# Tuning a nanobody against glutaredoxin-2

The target is mitochondrial glutaredoxin-2 from Hexacorallia.

Target sequence: MAAARAALSFVEKAIKSHNVVVFSKTTCPFCIMAKQTLSEAGIQKMQVYEIETREDGADIQEALKSLTGRSTVPNVFIKGTSIGGGSETAELYQSGRLTEMLQEQGIIK

Starting nanobody, numbered sequentially along the chain: EVQLLESGGGEVQPGGSLRLSCAASGFTFGTILMSWYRQAPGKQREWVSTIAWDGSTLYAESVKGRFTISRDNAKNTLYLQMSSLRAEDTAVYYCAKWALDKSGRRYTPPPRYWGQGTLVTVKP

Predicted complex (target, then binder):
């Protein structure tokens, strides 16, 4: 109850406070792929949370499931909105839609 | 020097199958994310599939269930088994090598390392 509320509050604050947020695990290859794709799209600063290194990591995963319907990593947020995981990020980038989104949001030029 | 050489392309009827190979050299193959991309005439290059060092895989929605990526680390070779081929699969297919972020906190876009490509044509 208290741990679940704290994790939800943490996630909600994080996604509001940063233009680009990635919930990640250091050992997850597709988290690496997502982060590299975002960098290639022109993002120079992203807030990354490596949730397996945190005591509240499981509570964060439950909060992400509550907010987005998925508990898996990577989970990528742009201006507070989930765009999905690694494959969604890759597909949005290759279509040009990720770049357009970032430009419209003023995150990249 | 990183070198990637694709092979196995050709003409095929709709519903047919092909197996693409990519011979890799100049880097430690077994520790790297490897991908297939494709480019149809007049279109942007698009991501097809990625395989990680631990064997885990991702696929673009358009190829899920029809394509299988695999790697043979002993032979430094990446594979793409394509089945149930469609006209929209016609493209030059490229093997691609990813670079890893050295610090874990900075993500530098790598120079893209691409092969010369192998043409797959699915007849109408």
């Amino acid at each position: 109850m208290a741990a679940a509320r704290a994790a939800l509050s943490f996630v909600e604050k994080a996604i509001k406070s940063h233009n680009v947020v990635v919930f990640s695990k250091t050992t997850c290859p597709f988290c690496i792929m997502a982060k590299q794709t975002l960098s290639e799209a022109g993002i120079q600063k992203m807030q990354v949370y490596e949730i397996e290194t945190r005591e509240d990591g499981a509570d964060i995963q439950e909060a992400l499931k509550s907010l987005t319907g998925r508990s898996t990593v990577p989970n990528v947020f742009i201006k507070g909105t989930s765009i999905g995981g690694g494959s969604e990020t890759a597909e949005l980038y290759q279509s040009g839609r990720l770049t357009e989104m970032l430009q419209e949001q003023g995150i990249i030029k | 020097e990183v070198q990637l050489l694709e092979s196995g392309g050709g003409e095929v009827q709709p519903g047919g199958s092909l197996r693409l190979s990519c011979a890799a050299s100049g880097f430690t193959f077994g520790t790297i994310l490897m991908s297939w991309y494709r480019q149809a005439p007049g279109k942007q290059r698009e991501w097809v599939s990625t395989i990680a060092w631990d064997g885990s895989t991702l696929y673009a929605e358009s190829v899920k269930g029809r394509f299988t990526i695999s790697r043979d680390n002993a032979k430094n070779t990446l594979y793409l088994q394509m089945s149930s081929l469609r006209a929209e699969d016609t493209a030059v297919y490229y093997c691609a090598k990813w670079a890893l972020d050295k610090s874990g906190r900075r993500y530098t876009p790598p120079p893209r390392y691409w092969g010369q490509g192998t043409l797959v044509t699915v007849k109408p």

All structures and outcomes here are computed predictions, and none has been checked by experiment.

## 1. Leu58 to tyrosine

In the nanobody's CDR2, Leu58 rests against target Phe30, Gly86 and Ser87. What does tyrosine in its place do?

Result: The design is predicted to bind far worse, and the starting nanobody remains the current lead. No reliable binding arrangement emerges, possibly because the ring is too bulky here.

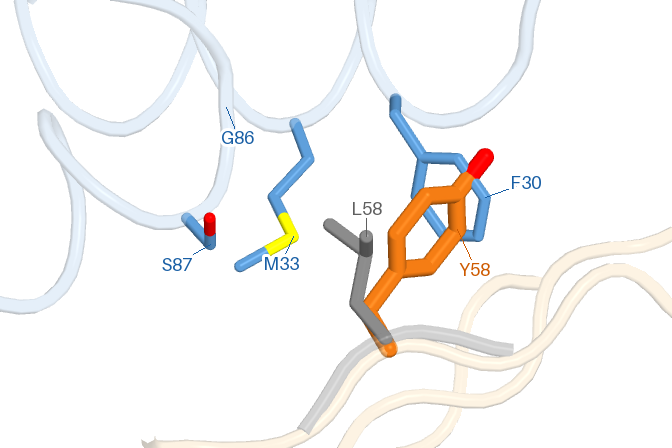
Tyrosine (orange) in place of Leu58 (gray), overlaid on the earlier pose, with target Phe30, Gly86 and Ser87 (blue). Only one of the repeated predictions is pictured each time, with dashes for its possible hydrogen bonds; the text counts only contacts that most of the models share.

## 2. Ala52 to glutamate

Ala52 in CDR2 touches target Pro29. How does glutamate in place of Ala52 fare?

Result: The calculation strongly disfavors it and cannot place the nanobody with confidence. A long, charged side chain probably fits poorly against the nonpolar proline, and alanine stays.

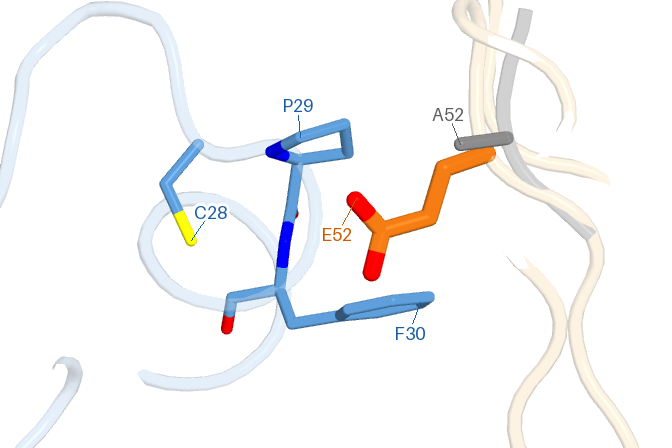
Glutamate in place of Ala52, overlaid on the earlier pose beside target Cys28, Pro29 and Phe30.

## 3. Thr108 to serine

Thr108 in CDR3 has no lasting contact with the target. Does serine in its place matter?

Result: Predicted binding is essentially unchanged, so the current lead stands. Serine finds no stable contact either, suggesting that threonine's methyl group contributes little.

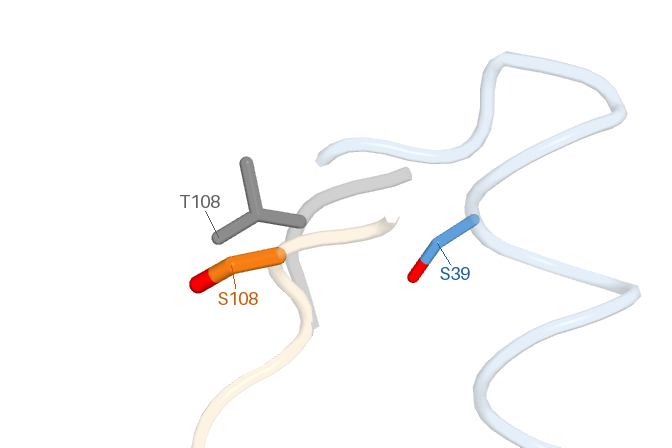
Serine in place of Thr108, with target Ser39.

## 4. Tyr107 to isoleucine

Tyr107 in CDR3 only grazes target Gln36. What happens with isoleucine in its place?

Result: The mutation is predicted to diminish binding and is dropped. The modelled complex becomes uncertain, and tyrosine's faint contact does not explain the loss.

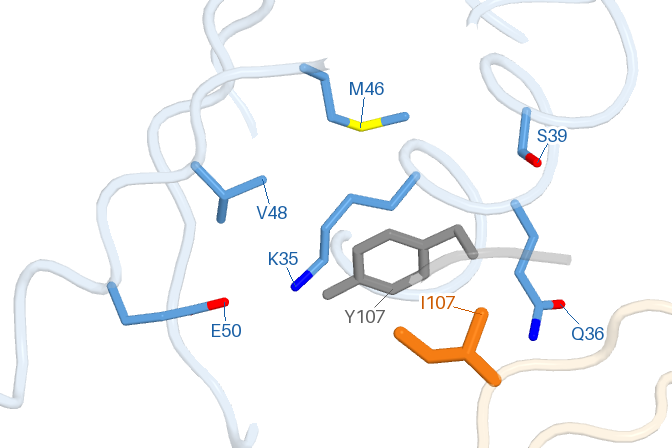
Isoleucine in place of Tyr107, overlaid on the earlier pose near target Lys35, Gln36 and Ser39.

## 5. Ala99 to valine

Ala99 in CDR3 does not consistently touch the target. What follows from valine in its place?

Result: This design is disfavored by the calculation and has no well-defined placement, so alanine is kept. Target contacts offer no explanation, though a branched side chain might alter the loop's shape.

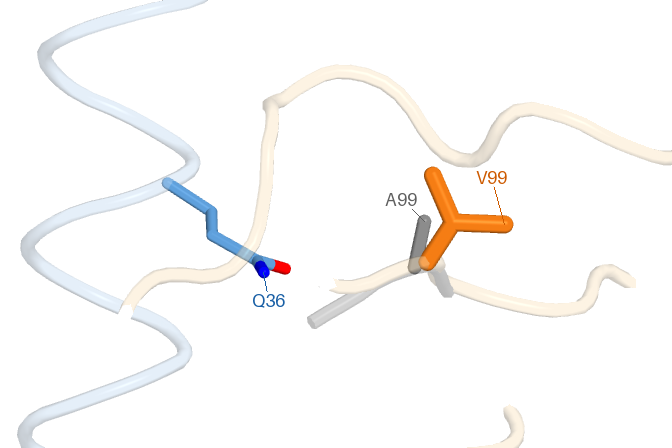
Valine in place of Ala99, overlaid on the earlier pose with target Gln36.

## 6. Ser56 to methionine

Ser56 in CDR2 lies against target Phe30. How does methionine in place of Ser56 compare?

Result: It is predicted to bind worse and is set aside. Its contacts cannot be assigned reliably. Methionine often suits aromatic neighbors, but may be too long for this spot.

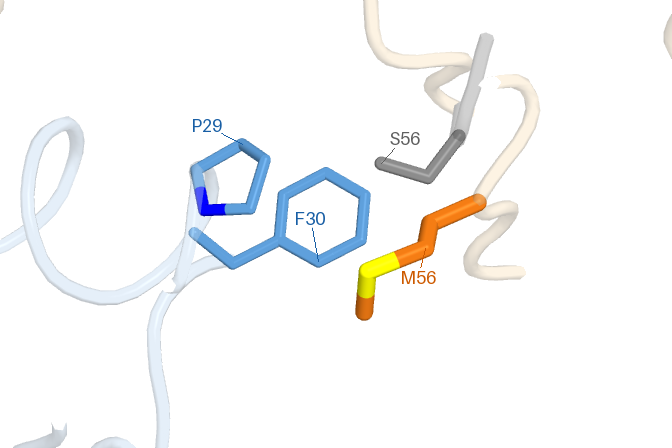
Methionine in place of Ser56, with target Pro29 and Phe30.

## 7. Trp53 to tyrosine

Trp53 in CDR2 leans on target Pro29. What is the effect of tyrosine in its place?

Result: The calculation disfavors the swap and yields no dependable pose. Tryptophan stays, its broader ring system perhaps covering the proline better.

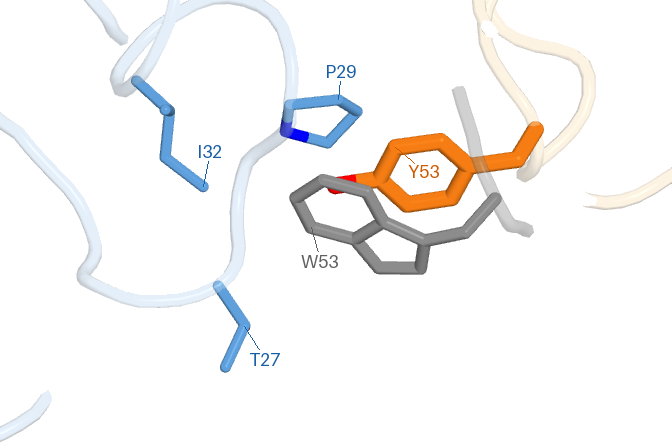
Tyrosine in place of Trp53, with target Thr27, Pro29 and Ile32.

## 8. Leu33 to phenylalanine

The nanobody's Leu33, in CDR1, contacts the target's Met33. What does phenylalanine in place of Leu33 do?

Result: It is predicted to boost binding greatly, and this design becomes the current lead. Phe33 keeps target Met33 and also reaches Pro29 and Phe30, so its ring probably fills this hydrophobic patch more completely. Nanobody Trp47 and Trp98 now touch target Gln94, while Trp47 leaves target Ser87.

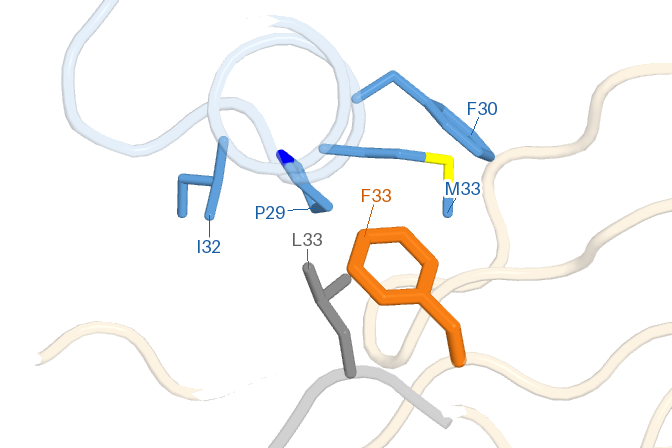
Phenylalanine in place of Leu33, with target Pro29, Phe30, Ile32 and Met33.

## 9. Arg106 to tyrosine

In the current lead, Arg106 of CDR3 sits against target Glu40. How does tyrosine in its place fare?

Result: The design is predicted to bind worse, so arginine remains. Tyr106 makes a backbone hydrogen bond to target Gln36, and nanobody Pro109 reaches target Gln94. However, nanobody Leu100 loses target Met33, and Tyr107 loses its contact with target Gln36 and hydrogen bond to Thr37. These losses along the loop seem to outweigh the gains.

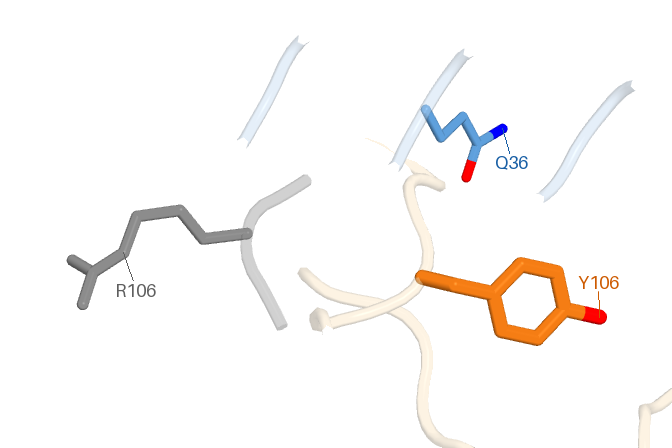
Tyrosine in place of Arg106, with target Gln36 and the earlier nanobody overlaid on the new pose.

## 10. Tyr107 to histidine

Nanobody Tyr107 now contacts target Gln36 and Glu40 and hydrogen-bonds to Thr37. What happens with histidine in its place?

Result: The mutation is disfavored by the calculation and is not kept. His107 retains only Gln36, probably because it lacks tyrosine's reach and hydroxyl. Nanobody Trp47, Trp98 and Leu100 also lose target Ala90, Gln94 and Met33, respectively.

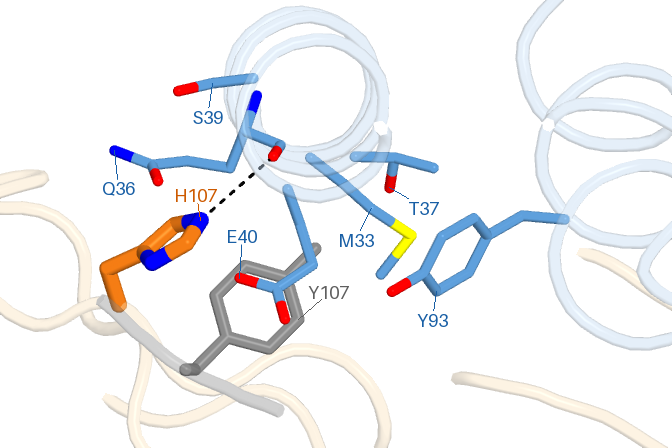
Histidine in place of Tyr107, with target Gln36, Thr37 and Glu40.

## 11. Leu58 to glutamate

Nanobody Leu58 now touches target Phe30 and Ala90. How does glutamate in its place compare?

Result: This design is predicted to bind better and takes over as the current lead. Glu58 lies against target Phe30 and Ser87 and hydrogen-bonds to the serine's backbone and side chain, which likely offsets the nearby negative charge of target Glu88.

The nanobody also shifts. Its framework Tyr37 trades packing against target Gln94 for packing and a hydrogen bond with Glu91, while its Trp47 moves from target Ala90 and Gln94 to Ser87.

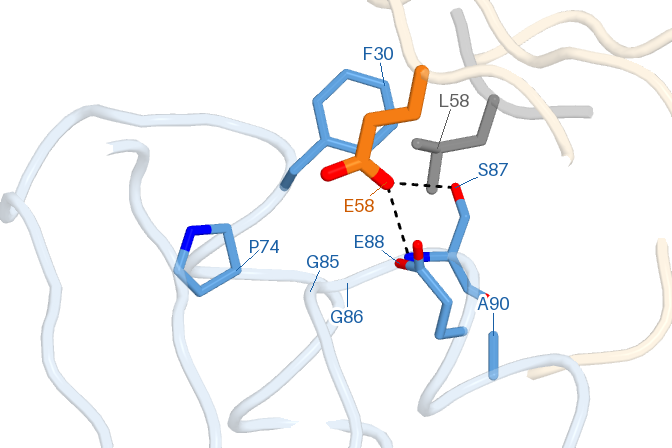
Glutamate in place of Leu58, with target Phe30, Ser87, Glu88 and Ala90.

## 12. Pro111 to phenylalanine

Pro111 in CDR3 just brushes target Gln94. What does phenylalanine in its place change?

Result: Predicted binding stays about level, and proline is retained. Phe111 meets target Tyr93 and Gln94, while nanobody Pro110 loses Gln94. Nanobody Trp98 and Leu100 gain target Ala90 and Met33, and Arg112 forms a salt bridge with target Glu91. Why these additions bring no benefit is unclear.

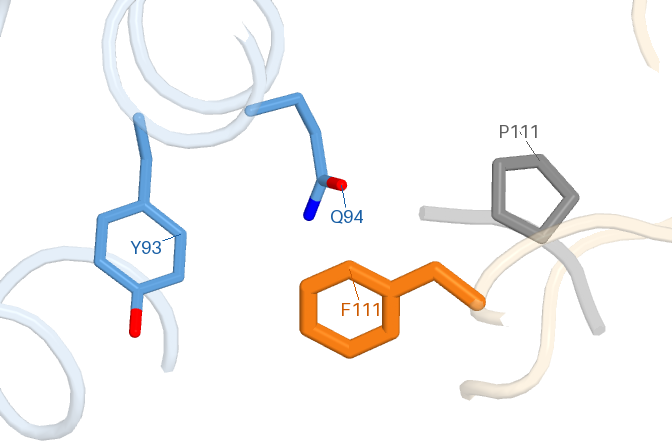
Phenylalanine in place of Pro111, with target Tyr93 and Gln94.

## 13. Glu58 to isoleucine

Nanobody Glu58 touches target Phe30, hydrogen-bonds to Ser87 and sits near Glu88. What follows from isoleucine in its place?

Result: Binding is predicted to diminish sharply, so glutamate stays. Ile58 still touches Phe30 and Ser87, and nanobody Trp53 gains target Ile32. But the hydrogen bonds to Ser87 vanish, and nanobody Tyr37 loses its hold on target Glu91. Those polar links appear to matter more than relieving charge repulsion.

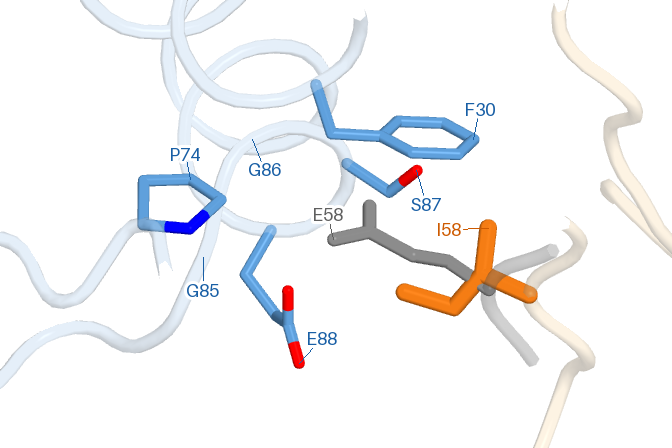
Isoleucine in place of Glu58, with target Phe30, Ser87 and Glu88.

## 14. Pro111 to tyrosine

Nanobody Pro111 makes only glancing contact with target Gln94. How does tyrosine in its place fare?

Result: The calculation shows no real preference, and the current lead holds. Tyr111 finds no lasting contact, nanobody Pro110 loses target Gln94, and Trp47 gains target Glu88. As with phenylalanine, the side chain here seems to matter little.

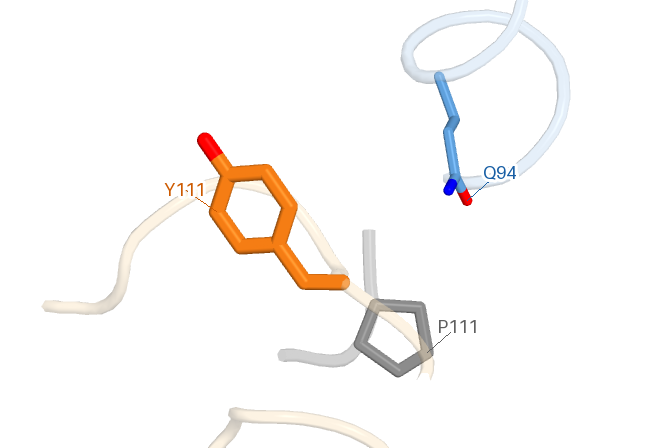
Tyrosine in place of Pro111, with target Gln94.

## 15. Thr50 to tyrosine

Thr50 in CDR2 rests on target Phe30. What is the effect of tyrosine in its place?

Result: The design is heavily disfavored by the calculation and is discarded. No convincing complex forms in the model, plausibly because the large ring crowds Phe30.

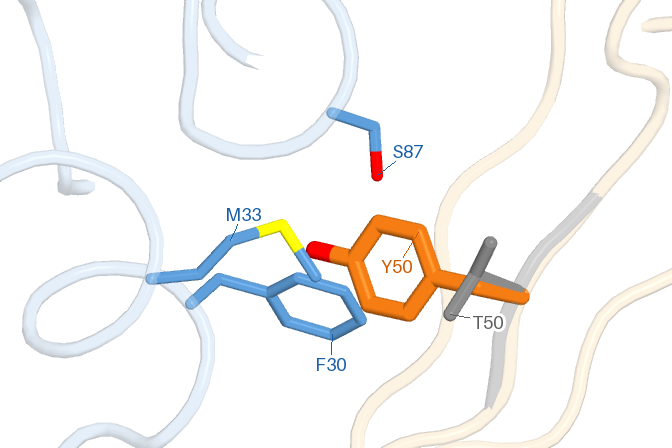
Tyrosine in place of Thr50, overlaid on the earlier pose with target Phe30, Met33 and Ser87.

## 16. Pro109 to asparagine

Pro109 in CDR3 contacts target Thr37 and Tyr93. What happens with asparagine in its place?

Result: It is predicted to bind about equally well and is not adopted. Asn109 keeps Tyr93 and exchanges Thr37 for packing and a hydrogen bond with target Gln94, apparently an even trade.

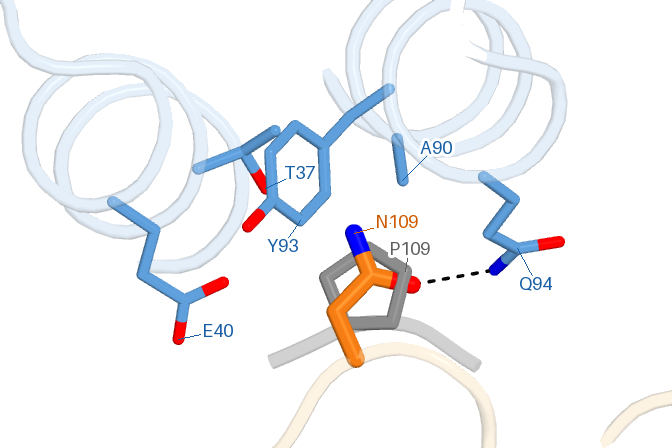
Asparagine in place of Pro109, with target Thr37, Tyr93 and Gln94.

## What this target wants from a binder

The best design carries phenylalanine in place of Leu33 and glutamate in place of Leu58. It is predicted to bind far better than the starting nanobody, with moderate confidence in the modelled interface.

Final sequence: EVQLLESGGGEVQPGGSLRLSCAASGFTFGTIFMSWYRQAPGKQREWVSTIAWDGSTEYAESVKGRFTISRDNAKNTLYLQMSSLRAEDTAVYYCAKWALDKSGRRYTPPPRYWGQGTLVTVKP

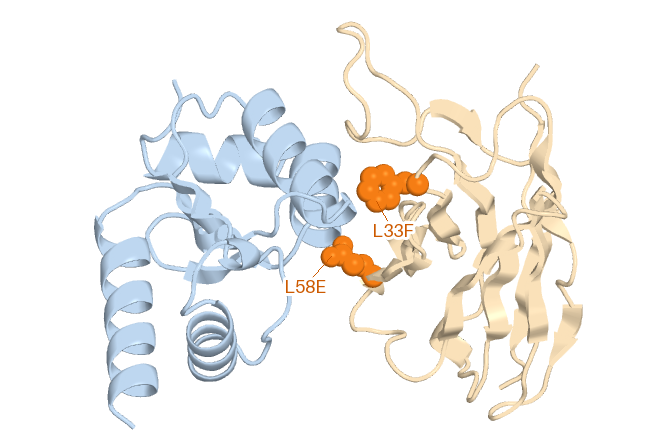
The final complex, with the target pale blue, the nanobody pale orange, and its Phe33 and Glu58 side chains as orange spheres.

The predictions favor aromatic cover for the target's hydrophobic Pro29, Phe30 and Met33, supplied by nanobody Phe33, Trp53 and Trp98. Around this patch, they prefer the nanobody's small Thr50, Ala52 and Ser56 to the larger replacements tried.

Along the target helix bearing Ser87 and Glu91, they favor hydrogen-bonding partners: nanobody Glu58 for Ser87, accompanied in the final model by Tyr37 for target Glu91 and Gln94. In CDR3, they favor keeping Ala99, Arg106 and Tyr107, while positions 108, 109 and 111 tolerate the mutations tried without gain.

The calculations argue against crowding CDR2, placing tyrosine or isoleucine at nanobody position 58, or shrinking the aromatic side chains at 53 and 107.